# Stepwise mutation of an antibody Fv against the PrsA 1 PpiC domain

The target is the PpiC domain of foldase protein PrsA 1 from *Lactiplantibacillus plantarum*.

Target sequence (residues named without a prefix): EPKVTVQHILVAKSATADKVLDALKKDSSQANFTKLAKKYSTDTTTKNDGGKLSAFDNTNTSYSSKFLTAAFKLKNGEYTTSAVKTSNGYEIIRMIK

Starting Fv (heavy chain H: and light chain L:, each numbered sequentially): VH: EVQLQQSGPELVKPGASVKMSCKASGYTSNVLFAHWVKQKPGQGLEWIGFIIIDTGTTKYNEKFKGKATLTSDKSSSTAYMELSSLTSKDSAVYYCARVSDEVNAIAYWGQGTTLTVSS VL: DVLMTQTPLSLPVSLGDQASISCRSSQSLLDQFGNNRLEWYLQKPGQSPKLLIYKGSNRLSGVPDRFSGSGSGTDFTLKISRVEAEDLGVYYCFQSLHSPLTFGGGTKLEIK

All structures and binding outcomes described here are computational predictions, and none has been measured experimentally.

## 1. L:asparagine 35 to serine

L:Asn35, in CDR-L1, hydrogen-bonds to target Asn88. Its mutation to serine is computed to be neutral. Serine makes no stable contact, and L:Lys55 also lets go of Asn88, suggesting that these bonds contribute little. The starting Fv remains the parent sequence, which changes only after a favorable step.

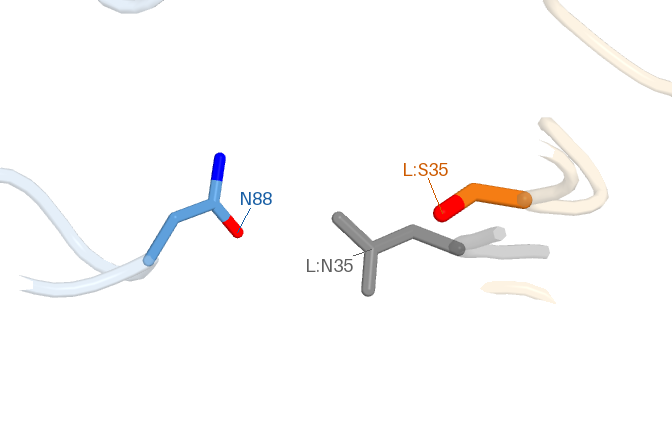
L:asparagine 35 to serine beside Asn88, with the old side chain in gray, the new one in orange and the target in blue. Dashes in these pictures mark polar contacts in a single prediction; only those that persist from model to model count as bonds in the text.

## 2. H:threonine 57 to tyrosine

H:Thr57, in CDR-H2, rests against target Glu1. Tyrosine is predicted to weaken binding. The ring lies against Asn58 instead, while H:Asp101 loses its packing with Ser65 and L:Lys55 its bond to Asn88. The added bulk may shift the Fv enough to disturb distant contacts.

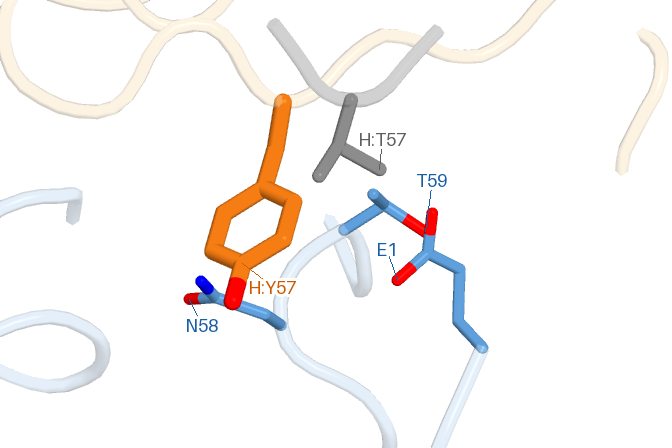
H:threonine 57 to tyrosine, with target Glu1, Asn58 and Thr59.

## 3. H:leucine 32 to valine and H:valine 103 to threonine

H:Leu32 (CDR-H1) packs against target Ser65, and H:Val103 (CDR-H3) grazes Ser87. The modelled interaction is essentially unchanged. Both new residues only brush the same partners. H:Asp101 loses its bonds to the Ser65 and Lys66 backbone, perhaps offset by new packing of H:Phe33 against Thr61.

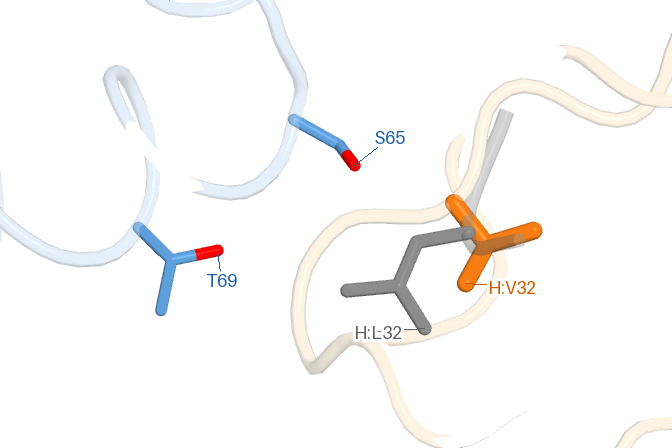
H:leucine 32 to valine, with target Ser65 and Thr69.

## 4. H:phenylalanine 33 to leucine

The ring of H:Phe33, in CDR-H1, lies against target Ser65 and Leu68. Leucine leaves predicted binding about the same. It finds no lasting partner, but H:Thr57 meets Asn58 and L:Gln32 bonds to Ser62, so small rearrangements may compensate for the missing ring.

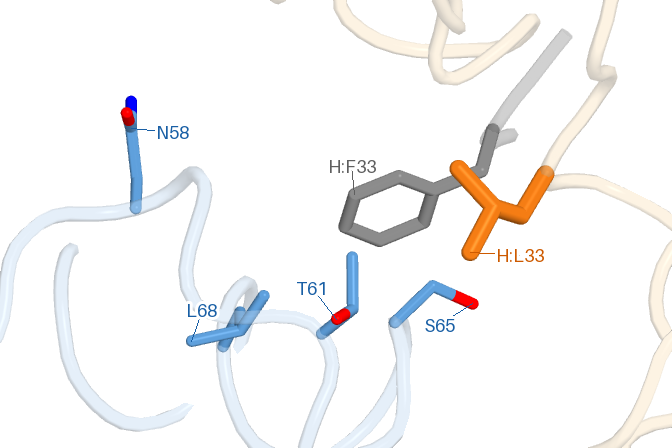
H:phenylalanine 33 to leucine, with target Asn58, Thr61, Ser65 and Leu68.

## 5. H:phenylalanine 33 to tyrosine and L:phenylalanine 33 to glycine

H:Phe33 contacts target Ser65 and Leu68, while L:Phe33 (CDR-L1) sits against His8, Asp43 and Tyr63. The pair is computed to be unfavorable. H:Tyr33 keeps Ser65 and hydrogen-bonds to the Tyr63 backbone. L:Gly33 merely skims Asp43 and Thr45, although L:Gln32 now reaches Leu53 and Ser54. Lost packing against Tyr63 is a plausible cost, but neither mutation is tested alone.

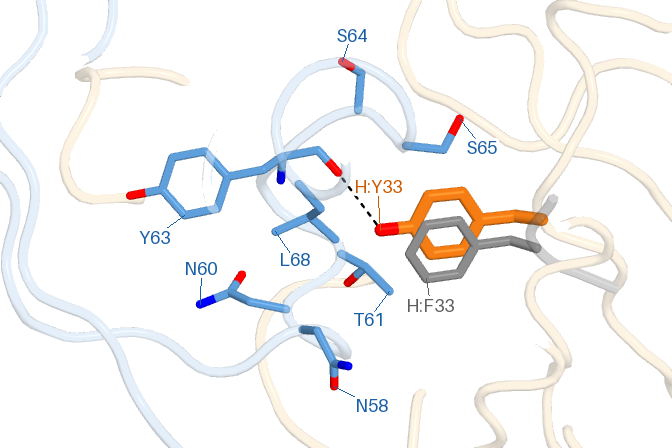
H:phenylalanine 33 to tyrosine, with target residues including Tyr63, Ser65 and Leu68.

## 6. H:leucine 32 to asparagine and L:aspartate 31 to asparagine

H:Leu32 packs against target Ser65, and L:Asp31 (CDR-L1) makes marginal contact with Ser62. With both mutations the modelled interaction gets stronger, and this variant becomes the parent sequence. L:Asn31 packs against Ser62 and hydrogen-bonds to it, whereas H:Asn32 only grazes Ser65. A neutral amide can donate hydrogen bonds and is easier to bury than a carboxylate, which may suit Ser62, although the gain cannot be assigned to either mutation.

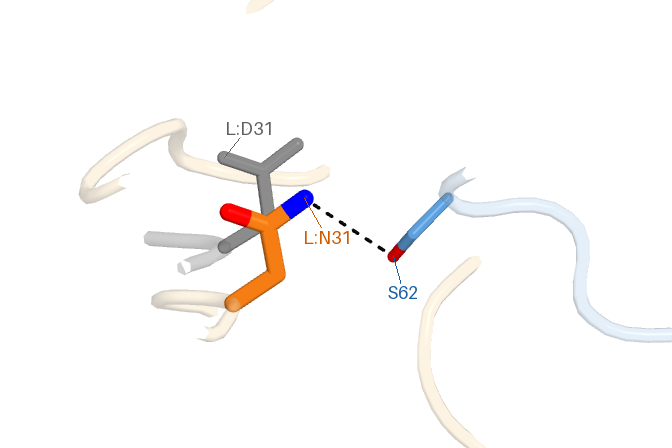
L:aspartate 31 to asparagine, with target Ser62.

## 7. H:asparagine 104 to histidine

H:Asn104, in CDR-H3, hydrogen-bonds to the backbone of target Thr61 and Ser62. Histidine is predicted to weaken binding. It bonds to the Thr61 and Tyr63 backbone and packs along Ser62, Tyr63 and Ser64, but L:Asn31 loses Ser62 and L:Arg37 loses Thr61. The larger ring probably disrupts a polar network shared by both chains.

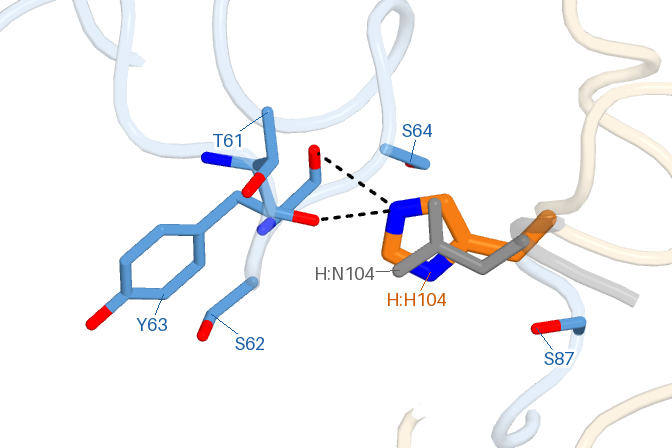
H:asparagine 104 to histidine, with target Thr61 through Ser64 and Ser87.

## 8. L:phenylalanine 33 to leucine

In the current parent sequence, L:Phe33 lies against target Leu53 and Tyr63. The mutation is computed to be favorable and is carried forward. Leucine keeps the Tyr63 contact, while neighboring L:Gln32 gains packing against Leu53 and Ser54 and a hydrogen bond to Ser54. A smaller side chain may let the loop settle there, and leucine, unlike the glycine of step 5, still covers Tyr63.

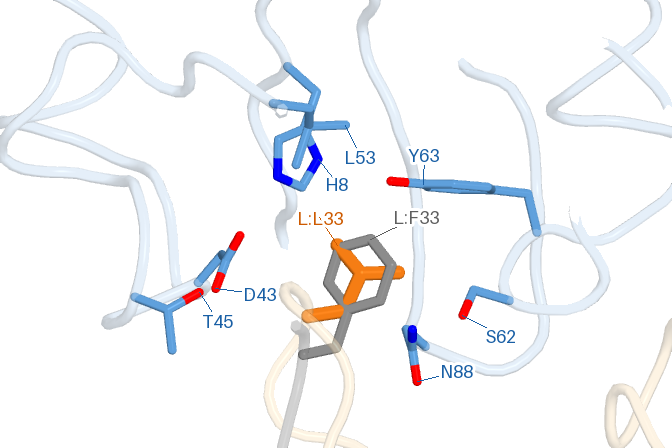
L:phenylalanine 33 to leucine, with target residues including His8, Leu53 and Tyr63.

## 9. L:leucine 33 to isoleucine and L:asparagine 35 to glycine

L:Leu33 touches target Tyr63, and L:Asn35 bonds to Asn88. The modelled interaction gets much weaker. L:Ile33 contacts His8, Leu53, Tyr63 and Phe67, and its backbone bonds to Asn88, but L:Gly35 has no steady partner and H:Asp101 loses its bonds to the Ser65 and Lys66 backbone. A β-branched residue near a flexible glycine may reshape CDR-L1, gaining local packing at the expense of overall fit.

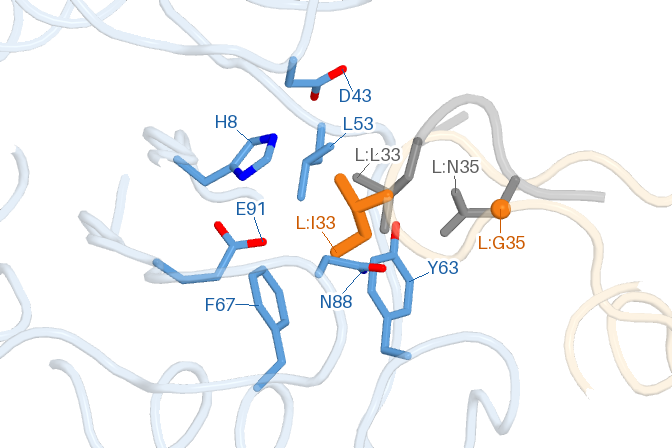
L:leucine 33 to isoleucine and L:asparagine 35 to glycine, with target residues including His8, Tyr63, Phe67 and Asn88.

## 10. H:phenylalanine 33 to leucine

The mutation of step 4 recurs in the newer parent sequence, where H:Phe33 still contacts target Ser65 and Leu68. No appreciable change in binding is predicted. Leucine again makes no persistent contact, which supports the inference that this ring's packing is dispensable.

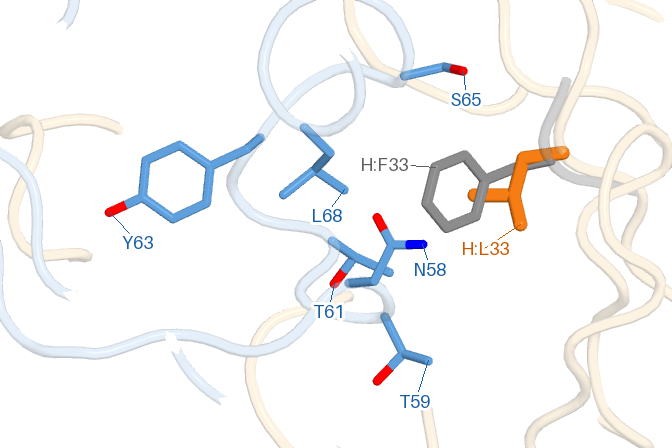
H:phenylalanine 33 to leucine, with target residues including Tyr63, Ser65 and Leu68.

## 11. H:asparagine 104 to tyrosine

H:Asn104 bonds to the backbone of target Thr61 and Ser62 and rests against Ser64. Tyrosine is computed to be strongly unfavorable. It keeps Ser64 and bonds to Asn88, but gives up the backbone bonds, and L:Asn31 no longer packs against Ser62. The ring is probably too long for this site, and new bonds from the CDR-H3 backbone to Ser87 do not appear to compensate.

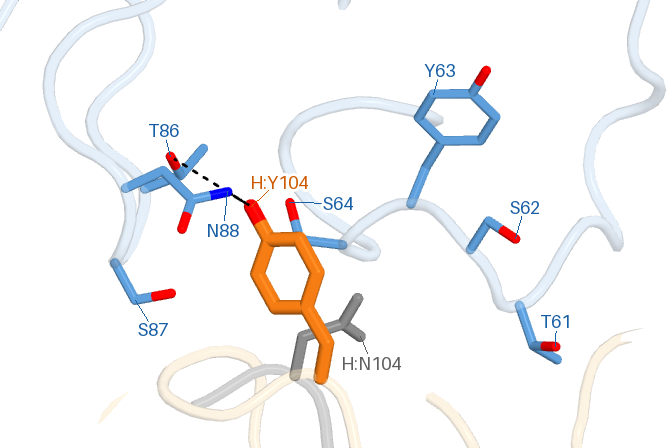
H:asparagine 104 to tyrosine, with target residues including Thr61, Ser62, Ser64 and Asn88.

## 12. L:glutamine 32 to glutamate

L:Gln32, in CDR-L1, packs against target Leu53 and Ser54 and hydrogen-bonds to Ser54, Tyr63 and, through its own backbone, Thr45. Glutamate is predicted to strengthen binding and enters the parent sequence. It keeps the packing and the bonds to the Ser54 side chain and backbone, but loses Thr45 and Tyr63. The contacts alone do not explain the gain, though a carboxylate may accept hydrogen bonds from Ser54 better than an amide does.

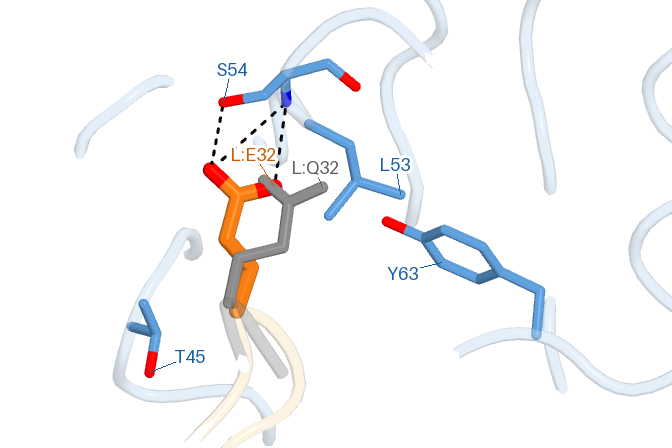
L:glutamine 32 to glutamate, with target Thr45, Leu53, Ser54 and Tyr63.

## 13. H:valine 103 to glutamine

H:Val103 has only glancing contact with target Ser87. With glutamine, the modelled interaction stays about as strong. The longer, polar side chain engages Ser87 no further, suggesting that this position is peripheral.

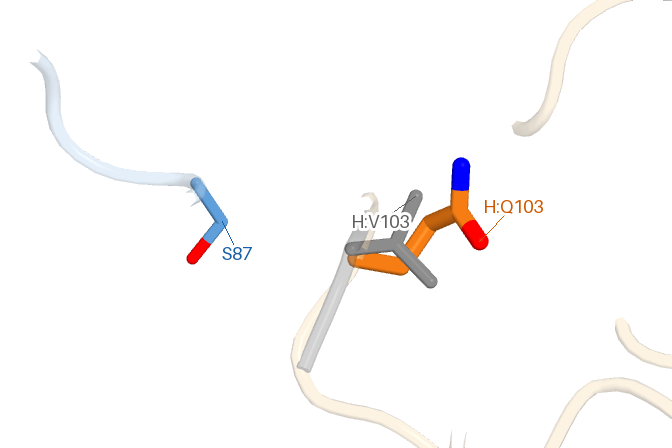
H:valine 103 to glutamine, with target Ser87.

## 14. H:threonine 55 to valine

H:Thr55, in CDR-H2, has no consistent contact with the target. The mutation is computed to be neutral. Valine just reaches Asn58, probably too lightly for the exchange of a hydroxyl for a methyl group to matter.

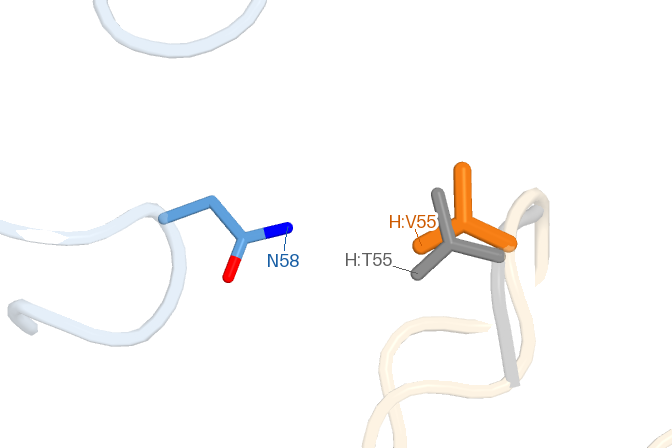
H:threonine 55 to valine, with target Asn58.

## 15. H:valine 103 to isoleucine

H:Val103 still lies at the edge of contact with target Ser87. Predicted binding hardly moves with isoleucine. It too only brushes Ser87, so the extra hydrophobic bulk apparently finds little to cover.

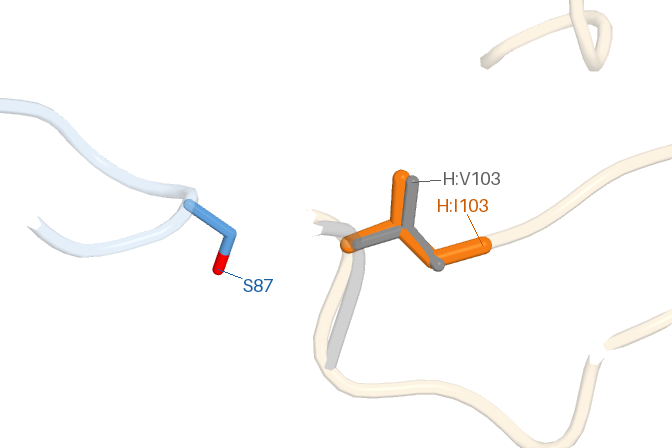
H:valine 103 to isoleucine, with target Ser87.

## 16. L:asparagine 35 to valine and L:arginine 37 to tyrosine

Within CDR-L1, L:Asn35 bonds to target Asn88 and L:Arg37 to the Thr61 backbone. Together the mutations are predicted to weaken binding greatly. The resulting complex is too uncertain for its contacts to be read. Since L:Asn35 tolerates serine in step 1, loss of the arginine is a plausible cause, but β-branched valine could also distort the loop.

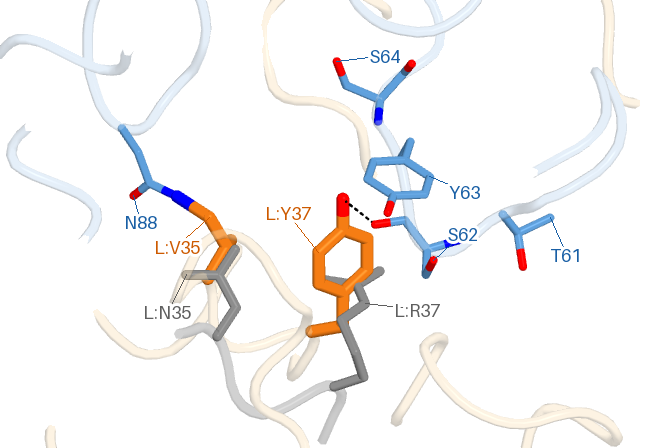
L:arginine 37 to tyrosine and L:asparagine 35 to valine, with target Thr61 through Ser64 and Asn88.

## 17. L:leucine 33 to tyrosine and L:lysine 55 to leucine

L:Leu33 rests against target Tyr63, and L:Lys55 (CDR-L2) hydrogen-bonds to Ser87 and Asn88. This combination is computed to be highly unfavorable. L:Tyr33 contacts His8 and Tyr63 and bonds to Glu91, whereas L:Leu55, whose side chain cannot hydrogen-bond, loses hold of the target. The cost may come from the missing lysine, the return of a bulky ring to CDR-L1, or both.

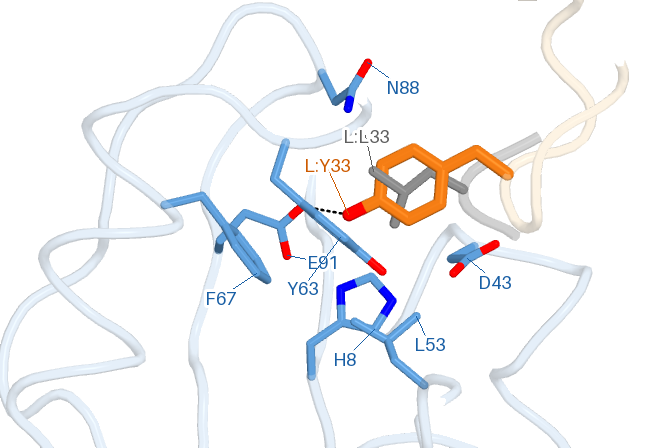
L:leucine 33 to tyrosine, with target residues including His8, Tyr63 and Glu91.

## 18. H:asparagine 104 to isoleucine

H:Asn104 holds the backbone of target Thr61 and Ser62 and touches Ser64. With isoleucine, the modelled interaction gets far weaker. The new side chain packs against Tyr63 and Ser64 but makes no hydrogen bonds, and L:Asn31 again loses its packing against Ser62. As isoleucine is fairly close to asparagine in size, this site seems to need the amide's polarity as well as its compactness.

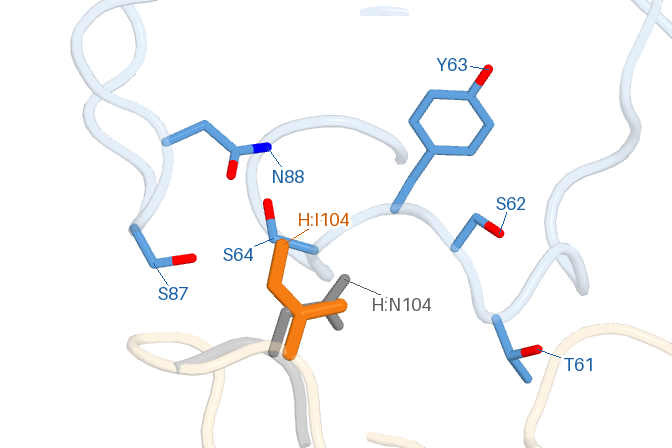
H:asparagine 104 to isoleucine, with target Thr61 through Ser64, Ser87 and Asn88.

## The resulting design and what the predictions favor

The best design is the parent sequence from step 12, which is predicted to bind much more strongly than the starting Fv, with a confidently modelled interface. It carries H:leucine 32 to asparagine, L:aspartate 31 to asparagine, L:glutamine 32 to glutamate and L:phenylalanine 33 to leucine.

Final sequence: VH: EVQLQQSGPELVKPGASVKMSCKASGYTSNVNFAHWVKQKPGQGLEWIGFIIIDTGTTKYNEKFKGKATLTSDKSSSTAYMELSSLTSKDSAVYYCARVSDEVNAIAYWGQGTTLTVSS VL: DVLMTQTPLSLPVSLGDQASISCRSSQSLLNELGNNRLEWYLQKPGQSPKLLIYKGSNRLSGVPDRFSGSGSGTDFTLKISRVEAEDLGVYYCFQSLHSPLTFGGGTKLEIK

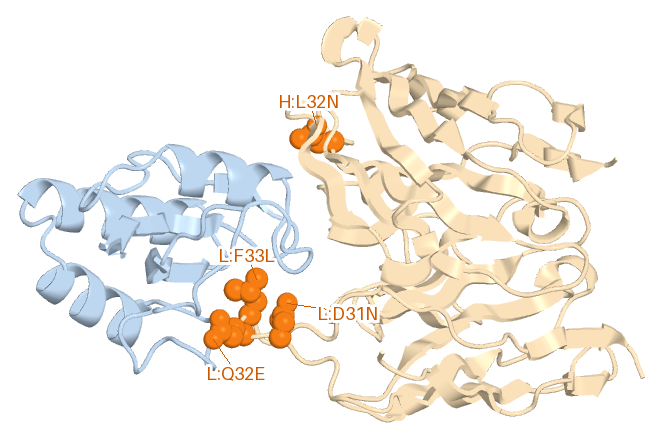
The whole final complex, with the target in pale blue, the Fv in pale orange and side chains that differ from the start as orange spheres.

The predictions favor a polar network around target Thr61 and Ser62. At its center is the compact amide of H:Asn104, supported by L:Asn31, L:Arg37 and the L:Ser96 backbone. In CDR-L1 they also favor a carboxylate facing Ser54 (L:Glu32) and a medium-sized aliphatic side chain against Tyr63 (L:Leu33). Hydrogen bonds from H:Asp101 to Ser65 and Lys66 and from L:Lys55 to Ser87 and Asn88 flank this core, while H:Phe50, H:Ile52 and H:Lys59 engage Thr59, although none of these residues is tested alone.

The substitutions tried at H:Thr55 and H:Val103, and leucine at H:Phe33, make little computed difference. The predictions disfavor rings or hydrophobic groups in place of H:Asn104, tyrosine in place of H:Thr57, and the paired mutations that remove L:Arg37 or L:Lys55 or put glycine into CDR-L1. Overall, they favor preserving the hydrogen bonds to the target's backbone over adding packing that displaces them.